# A nanobody against CutA from an Acidobacteriota bacterium

The binder covers a largely acidic surface on the divalent-cation tolerance protein CutA. This surface takes in helices, strands that carry a phenylalanine and a tryptophan, and the loops between them.

Target sequence: MTDNASDKKIVFTTSGTKEEAEDIAWALVERKLAACVNIVALTSIFRWKNEIESSPEFLLIIKTTAAAFERVRDAIKELNSYEMPECIQLPIEAGSEVYLKWIAESVE

Starting nanobody: EVQLVESGGGLVQPGGSLRLSCAASGFTNENQLIAWFRQAPGKEREGVSGILTYFGTTYYADSVKGRFTISSDNAKNTVYLQMNSLRPEDTAVYYCARNARGFGGSLDQRYVDYWGKGTLVTVSS

Predicted complex (target, then binder):
């Protein structure tokens, strides 16, 4: 199989605390479900029942493969304390070959 | 069905100790954000302590740090609040809760989706 951008993916999930985000990130890398997880503090604006809310959260940017996505999704469901955690996959249109190869080599 | 059942409340003298238990069942995911809240007569409900049950991460309100310890026994699906050095101002109904979104830590009740019935703690001589 050639290492190209189409079989590598970015997955997003969010957590309400830095500590949980770090715990999830460590687990994903340790289980070889992600090559890397970036954690970014951000502010979320969203509708909650009848109100628009603004709250600090932490975005996890998960570098992984298409083949691992379902296992990443299942791990997020297992480990994220949110009842309905964000889990969305984005394509990687292009990337440096060395970096894309590193992603493939880091994920089982 | 999700259920949270508190126990362990009672009457205790100032300086005494109590251990509250929250038996939690019916959840489908391994990691739960479980917290204790309390409400004194005539006051708003406030967060006391919280725990992420899979990883063991804990949170405490400033007013109870050093006196209260939250823990979980996942084999028994039970969260405990050990309350030491109790003061009259700790008198309240204590509620176990599941927080559906842990914004700013586990102590924000705005996103609690399941509440227990509560257990009364009275600290009085």
């Amino acid at each position: 199989m050639t290492d190209n951008a189409s079989d590598k993916k970015i997955v997003f999930t969010t957590s309400g605390t830095k500590e949980e985000a770090e715990d999830i990130a460590w687990a994903l890398v340790e289980r070889k479900l992600a090559a890397c997880v970036n954690i970014v503090a951000l502010t979320s604006i969203f509708r909650w029942k009848n109100e628009i809310e603004s709250s600090p959260e932490f975005l996890l940017i998960i570098k992984t493969t298409a083949a691992a996505f379902e296992r990443v999704r299942d791990a997020i469901k297992e480990l994220n304390s949110y009842e309905m955690p964000e889990c969305i996959q984005l394509p990687i249109e292009a990337g440096s070959e060395v970096y894309l190869k590193w992603i493939a080599e880091s994920v089982e | 069905e999700v259920q949270l059942v508190e126990s362990g409340g009672g009457l205790v003298q100032p300086g005494g100790s109590l251990r509250l238990s929250c038996a939690a069942s019916g959840f489908t995911n391994e990691n739960q954000l479980i917290a204790w809240f309390r409400q004194a007569p005539g006051k708003e409900r406030e967060g006391v302590s919280g725990i992420l049950t899979y990883f063991g991460t804990t949170y405490y309100a400033d007013s109870v740090k050093g006196r209260f310890t939250i823990s979980s026994d996942n084999a028994k699906n039970t969260v405990y609040l050990q309350m030491n050095s109790l003061r009259p101002e700790d008198t309240a109904v204590y509620y176990c809760a599941r927080n559906a979104r842990g914004f700013g830590g586990s102590l924000d009740q705005r996103y609690v989706d399941y509440w227990g019935k509560g257990t009364l703690v009275t600290v009085s001589s």

Residues are numbered sequentially along each chain, not by an antibody scheme. All structures and binding effects here are computed from modelled interfaces, and none is measured.

At the start, the binder's CDR1 lies along target E78, L79 and N80, and CDR2 meets the helical residues E19, E20, D23 and L79. CDR3 covers target F46 and W48, and its arginines pair with target E53, E57 and E83. Each trial makes a substitution in the template, the best design so far, and is compared with it.

## CDR1 and CDR2 beside the helices

Trial 1 is N29L, and predicted affinity falls. In the template, this CDR1 asparagine hydrogen-bonds to the backbone of target N80. The variant has no reliable pose, so its contacts cannot be read, but a bulky hydrophobic group may be ill suited to this polar edge.

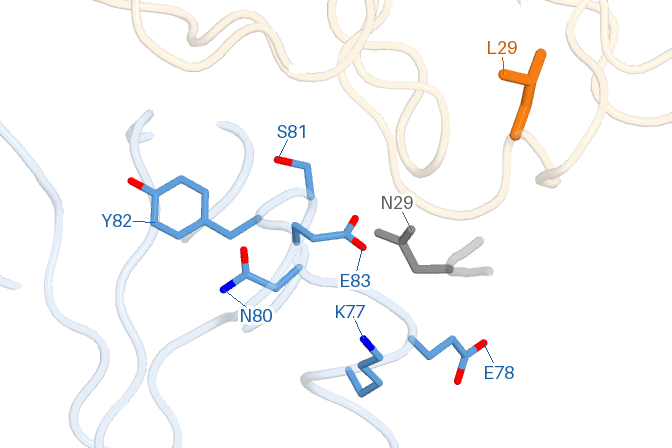
N29L laid onto the template's pose near target E78, N80 and S81, with the old side chain gray, the new one orange and target residues blue. These views use one predicted model apiece and draw its polar contacts as dashes; the text counts only contacts that most of the models share.

In trial 2, L52D is computed to be unfavorable. The CDR2 leucine rests against target E20, and with aspartate the complex is no longer modelled with confidence. A negative charge beside a glutamate is a likely source of repulsion.

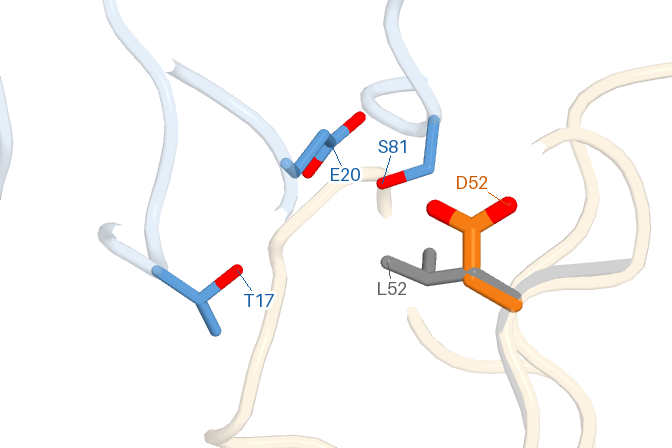
L52D overlaid on the template's pose, with target T17, E20 and S81.

## The middle of CDR3 and the CDR1 edge

G102L, in trial 3, is predicted to diminish binding. The CDR3 glycine only grazes target G16, T17 and Y82, and the leucine variant finds no dependable placement. There may be little room for a side chain here.

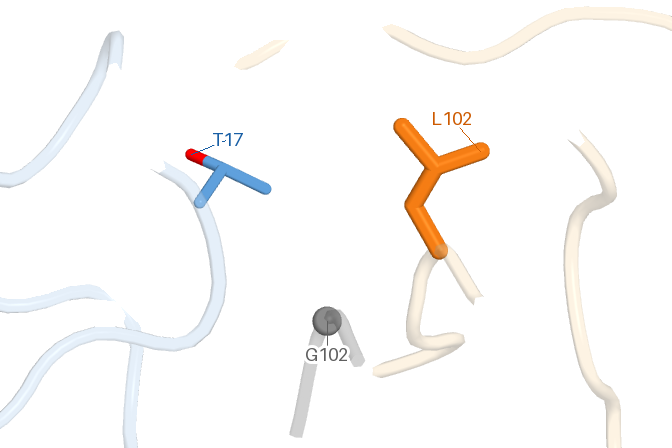
G102L placed on the template's pose beside target T17.

Trial 4 tests G102R, which is expected to reduce affinity as well. The pose is again uncertain, although a positive charge might seem to suit an acidic target. Since hydrophobic and charged replacements fare alike, the loop probably depends on the small size or backbone freedom of glycine.

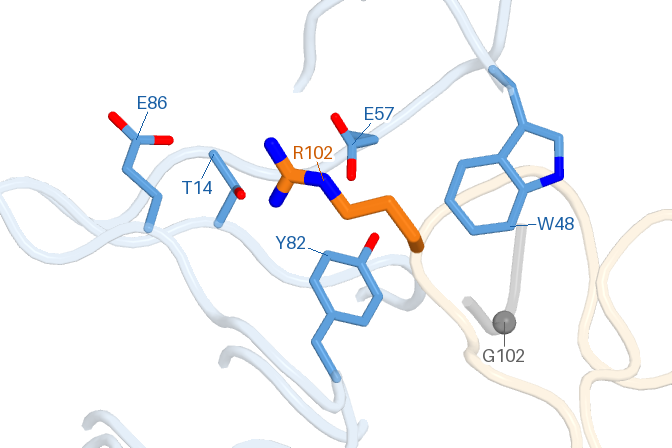
G102R set onto the template's pose among target W48, E57, Y82 and E86.

With N31I in trial 5, predicted affinity falls. Binder N31 both leans on target L79 and hydrogen-bonds to its backbone. Isoleucine could offer packing, but its side chain cannot make that bond, and no convincing pose emerges.

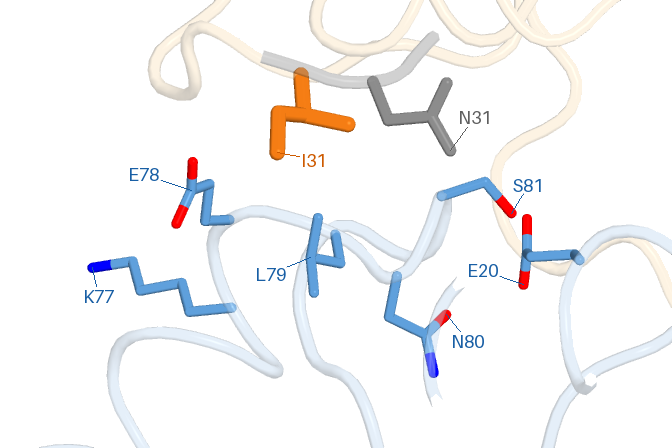
N31I with target E20, L79, N80 and S81.

Trial 6, F103H, leaves predicted affinity about the same. The CDR3 phenylalanine lies against target F46, S55 and E57. Histidine instead packs against target S55 and P56 and hydrogen-bonds to S55, while binder R101 gains a backbone hydrogen bond to target Y82. The polar contacts seem to offset the lost aromatic packing, and the template keeps phenylalanine.

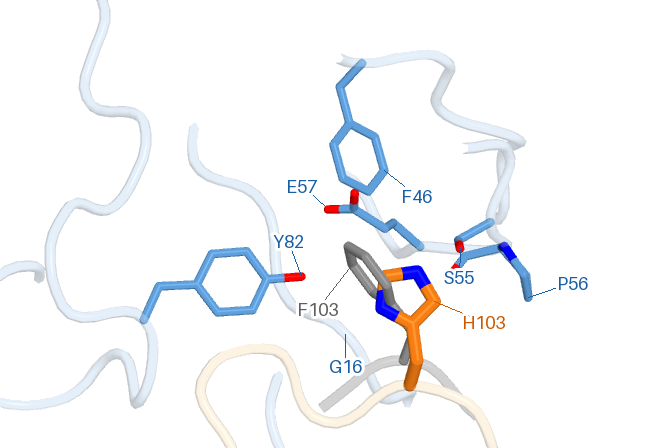
F103H with target F46, S55, P56 and E57.

N31M is computed to be unfavorable in trial 7. Methionine is unbranched and more flexible than isoleucine, yet it too leaves the binding mode unresolved. Both results suggest that the asparagine's hydrogen bond to the target L79 backbone is worth more than added hydrophobic surface.

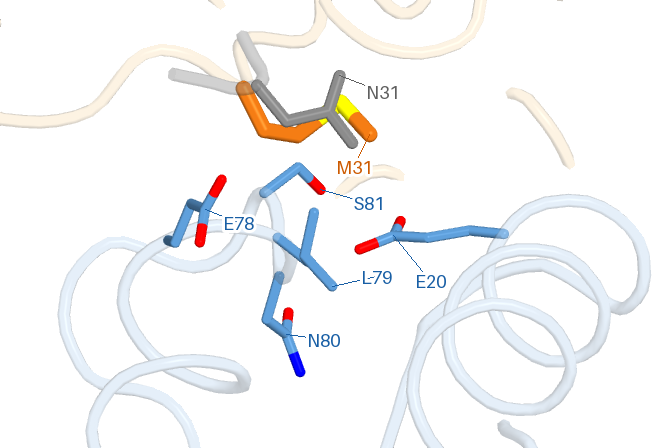
N31M near target E20, L79 and S81.

In trial 8, G105Y is expected to reduce affinity. This CDR3 glycine just brushes target T17, and the tyrosine variant cannot be placed with confidence. A large ring may crowd the target or change the shape of the loop.

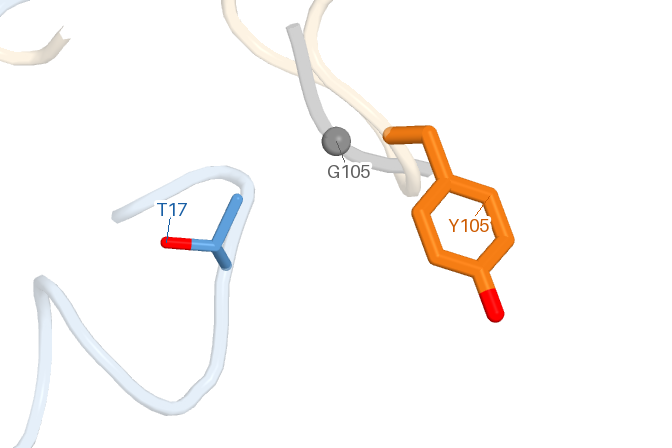
G105Y beside target T17.

Trial 9 makes F103L, and it is predicted to diminish binding. No trustworthy pose replaces the one in which phenylalanine packs against target F46, S55 and E57. Because histidine is tolerated here and leucine is not, a flat ring may matter more than hydrophobicity alone.

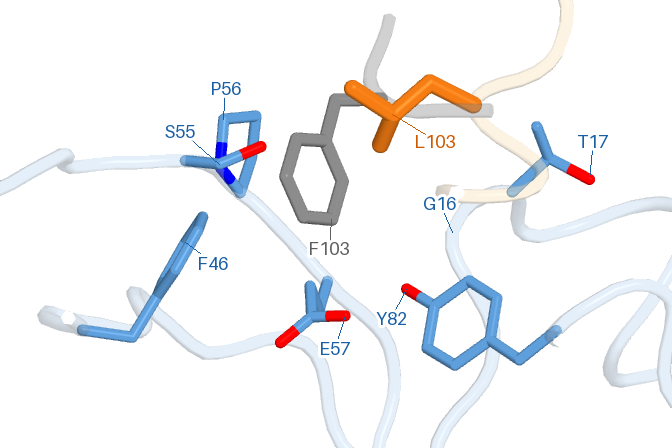
F103L with target F46, S55, P56 and E57.

For N29S, in trial 10, predicted affinity is essentially unchanged. Serine gives up the bond to target N80 and makes only glancing contact with target K77 and E78. Binder E30 loses its backbone hydrogen bond with target E78, while binder Y111 gains a hydrogen bond to target S55. The N80 bond thus looks dispensable, and the earlier leucine result more likely reflects shape or hydrophobicity. The template is still the starting design.

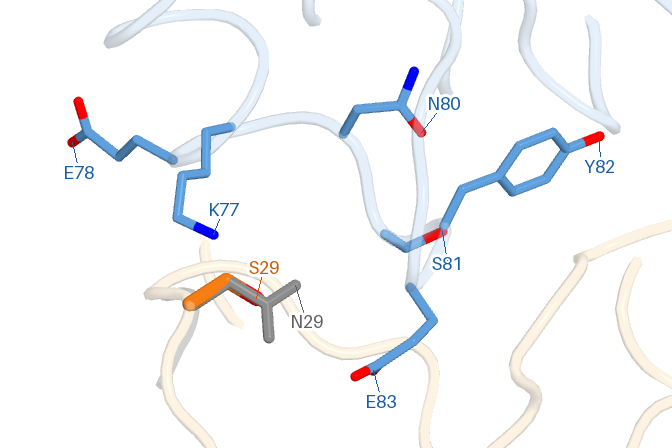
N29S near target K77, E78 and N80.

## Around the target's acidic side chains

Trial 11, R110K, is computed to be neutral. Lysine keeps the salt bridge that this CDR3 arginine makes with target E53, and binder Y54 picks up a hydrogen bond to target E78. Either positive side chain appears to serve, and arginine stays in the template.

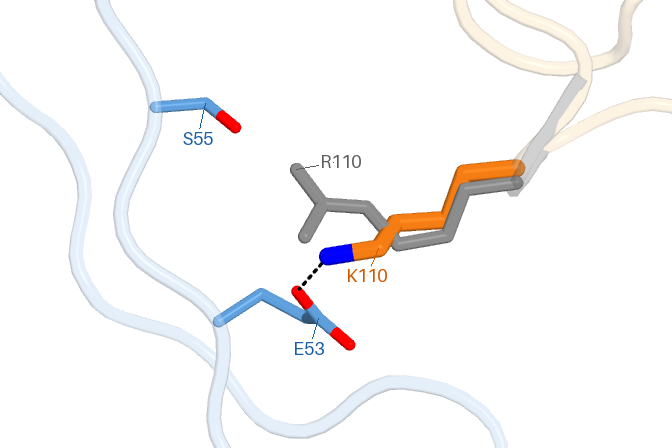
R110K with target E53 and S55.

In trial 12, D113S is predicted to boost binding. The CDR3 aspartate has no stable contact with the target, whereas serine hydrogen-bonds to target E83. Binder R98 now packs against E83 and bonds to the backbone of target S81, and binder A100 forms a backbone-to-backbone hydrogen bond with E83. Removing a negative charge near this glutamate plausibly lets the loop settle closer. D113S enters the template.

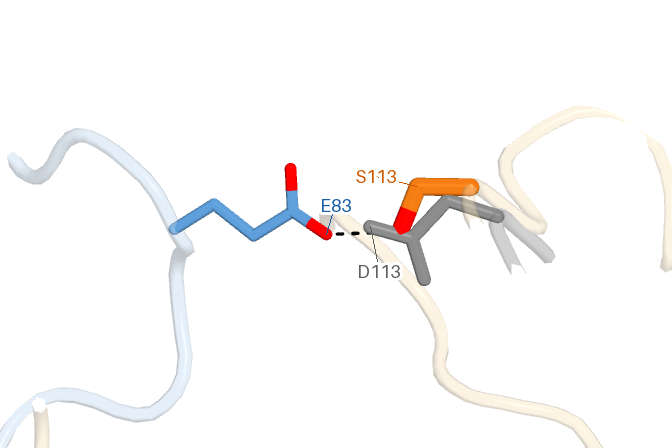
D113S beside target E83.

Predicted affinity rises with T57R in trial 13. In the current template, this CDR2 threonine scarcely reaches target E19 and D23. Arginine packs against both and forms a salt bridge with D23, so its length and charge appear well matched to the acidic helix. The template now carries D113S+T57R.

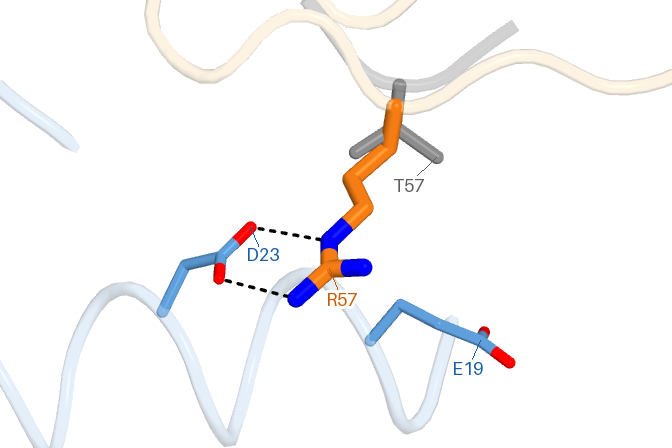
T57R with target E19 and D23.

Trial 14 is A100L, and predicted affinity falls sharply. The CDR3 alanine sits against target W48 and E83 and shares a backbone hydrogen bond with E83. Leucine still touches both residues, but that bond disappears, as does the one from binder S113 to E83. Binder R101 also loses its packing against target F46, and new contacts from binder F103 to target F46, S55 and E57 do not compensate. The larger side chain probably wedges the loop away from its close fit at E83.

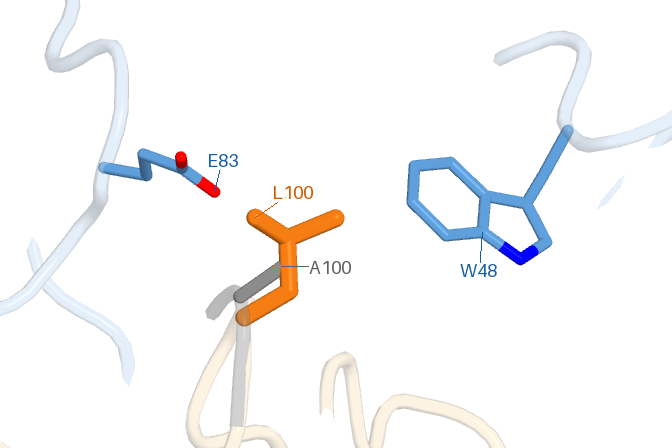
A100L with target W48 and E83.

R57K, in trial 15, is expected to reduce affinity. Lysine keeps the positive charge but pairs with target E19 and lets go of D23. Binder L52 loses its packing against target E20, binder Y59 its bond to target T17, and binder R98 its salt bridge with target E83. The only gain elsewhere is a bond from binder N29 to the backbone of target Y82. Charge alone seems insufficient here, and arginine's longer reach and broad guanidinium group may be what engage D23.

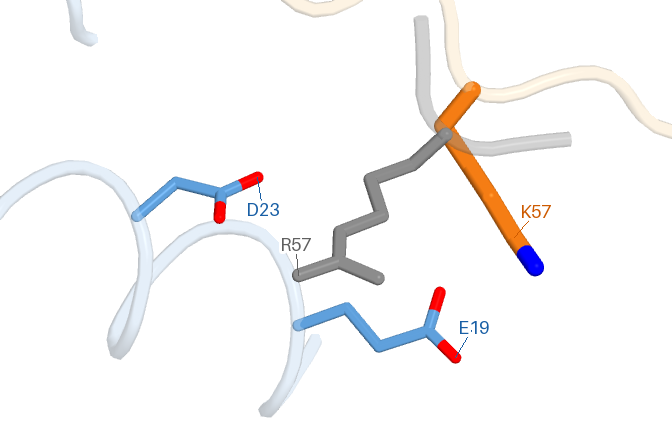
R57K with target E19 and D23.

## The binder's aromatic side chains and the CDR3 tip

Trial 16 makes Y59R, which is computed to be unfavorable. The CDR2 tyrosine packs against target T17 and hydrogen-bonds to it, while arginine holds no lasting contact despite the acidic helix nearby. The rigid ring presumably positions its hydroxyl in a way that a flexible chain cannot match.

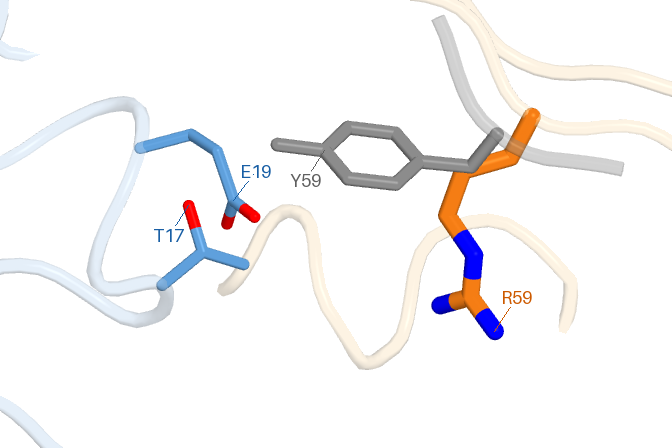
Y59R near target T17 and E19.

With G104R in trial 17, predicted affinity holds roughly level. The CDR3 glycine only skims target G16 and P56. Arginine packs against target E57 in a salt bridge and hydrogen-bonds to target S55, Y82 and the backbone of P56. However, binder N31 loses its packing against target S81, and binder L52 its packing against target E20. The bond from binder Y59 to target T17 also goes. The local gains appear to be cancelled by losses in the other loops, so the template keeps glycine.

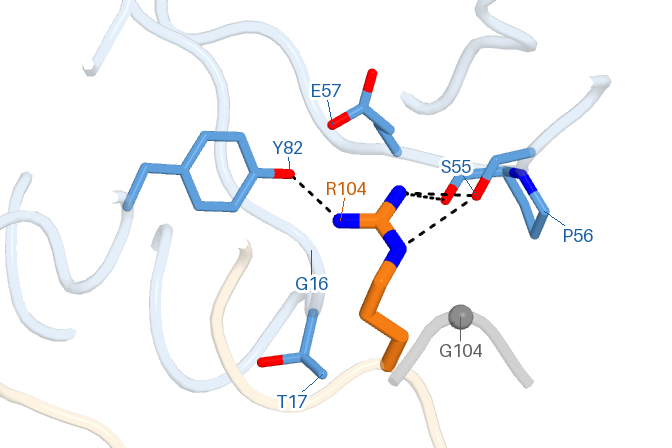
G104R with target S55, P56, E57 and Y82.

In trial 18, F55L is predicted to diminish binding. The CDR2 phenylalanine spans target D23 and L79, but leucine reaches only D23. Binder E30 loses its backbone bond with target E78, binder N31 its packing against target S81, and binder Y54 its hydrogen bond to target R31. The broad ring seems to seat both CDR1 and CDR2 against the helices.

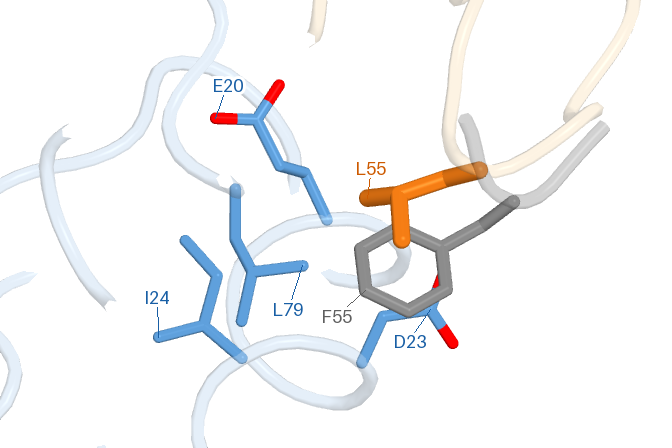
F55L with target D23, I24 and L79.

Trial 19, Y111F, is expected to enhance affinity. Removing the hydroxyl from this CDR3 residue costs a hydrogen bond to target E53, but the ring keeps its packing against target F46, W48 and E53 and extends it to S55. Binder Y54 gains packing against target E78, binder Y59 a hydrogen bond to target E19, and binder R110 a bond to the backbone of target S54. In CDR1, N29 and E30 lose their bonds to the backbones of target N80 and E78. The ring may sit better without its hydroxyl, though the contacts shift too widely to single out a cause. Y111F joins the template.

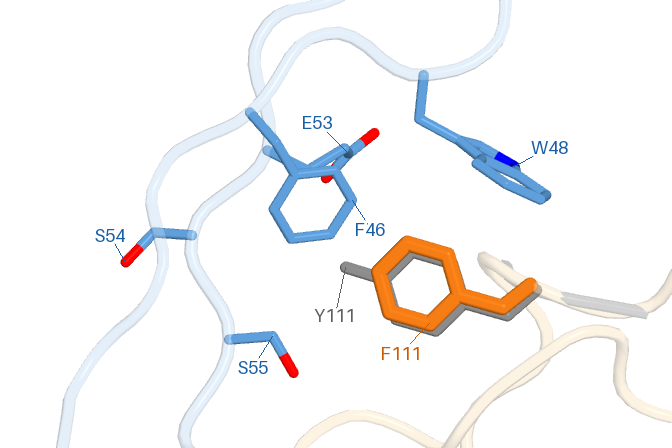
Y111F with target F46, W48, E53 and S55.

## The whole interface

The best design is T57R+Y111F+D113S. Its predicted affinity is far higher than that of the start, and its interface is modelled with moderate confidence.

Final nanobody: EVQLVESGGGLVQPGGSLRLSCAASGFTNENQLIAWFRQAPGKEREGVSGILTYFGRTYYADSVKGRFTISSDNAKNTVYLQMNSLRPEDTAVYYCARNARGFGGSLDQRFVSYWGKGTLVTVSS

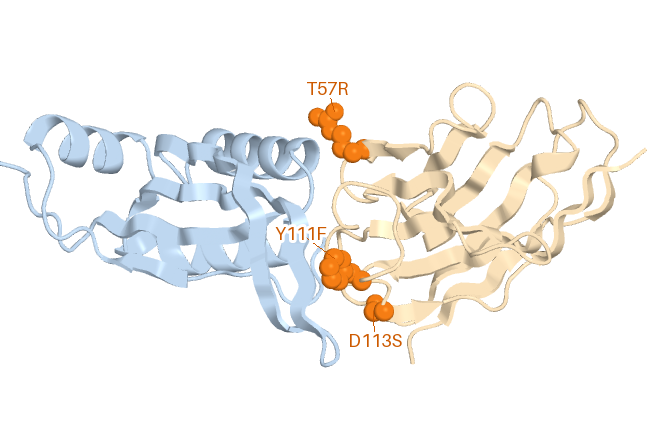
The final complex, with the target pale blue, the binder pale orange and the side chains changed by T57R+Y111F+D113S as orange spheres.

Along the target's helices, the predictions favor a binder with arginine at 57 for target D23, phenylalanine at 55 across target D23 and L79, and tyrosine at 59 for target T17. They also favor asparagine at binder 31 for the target L79 backbone, and leucine over aspartate at binder 52 beside target E20. Binder 29 accepts either asparagine or serine.

On the strands, the predictions favor phenylalanine at binder 111 over target F46 and W48, a flat ring at 103, and either arginine or lysine at 110 for target E53. Target E83 is best met closely, by a small alanine at binder 100 and a neutral serine at 113. Binder R98 and R101, though never varied, supply modelled salt bridges to target E83 and E57.

The predictions argue against acidic side chains near target E20 or E83, aliphatic replacements at binder 29, 31, 55 or 103, and added bulk at binder 100, 102 or 105. Although the surface is acidic, they favor an added positive charge only where it reaches a partner and leaves the rest of the interface in place.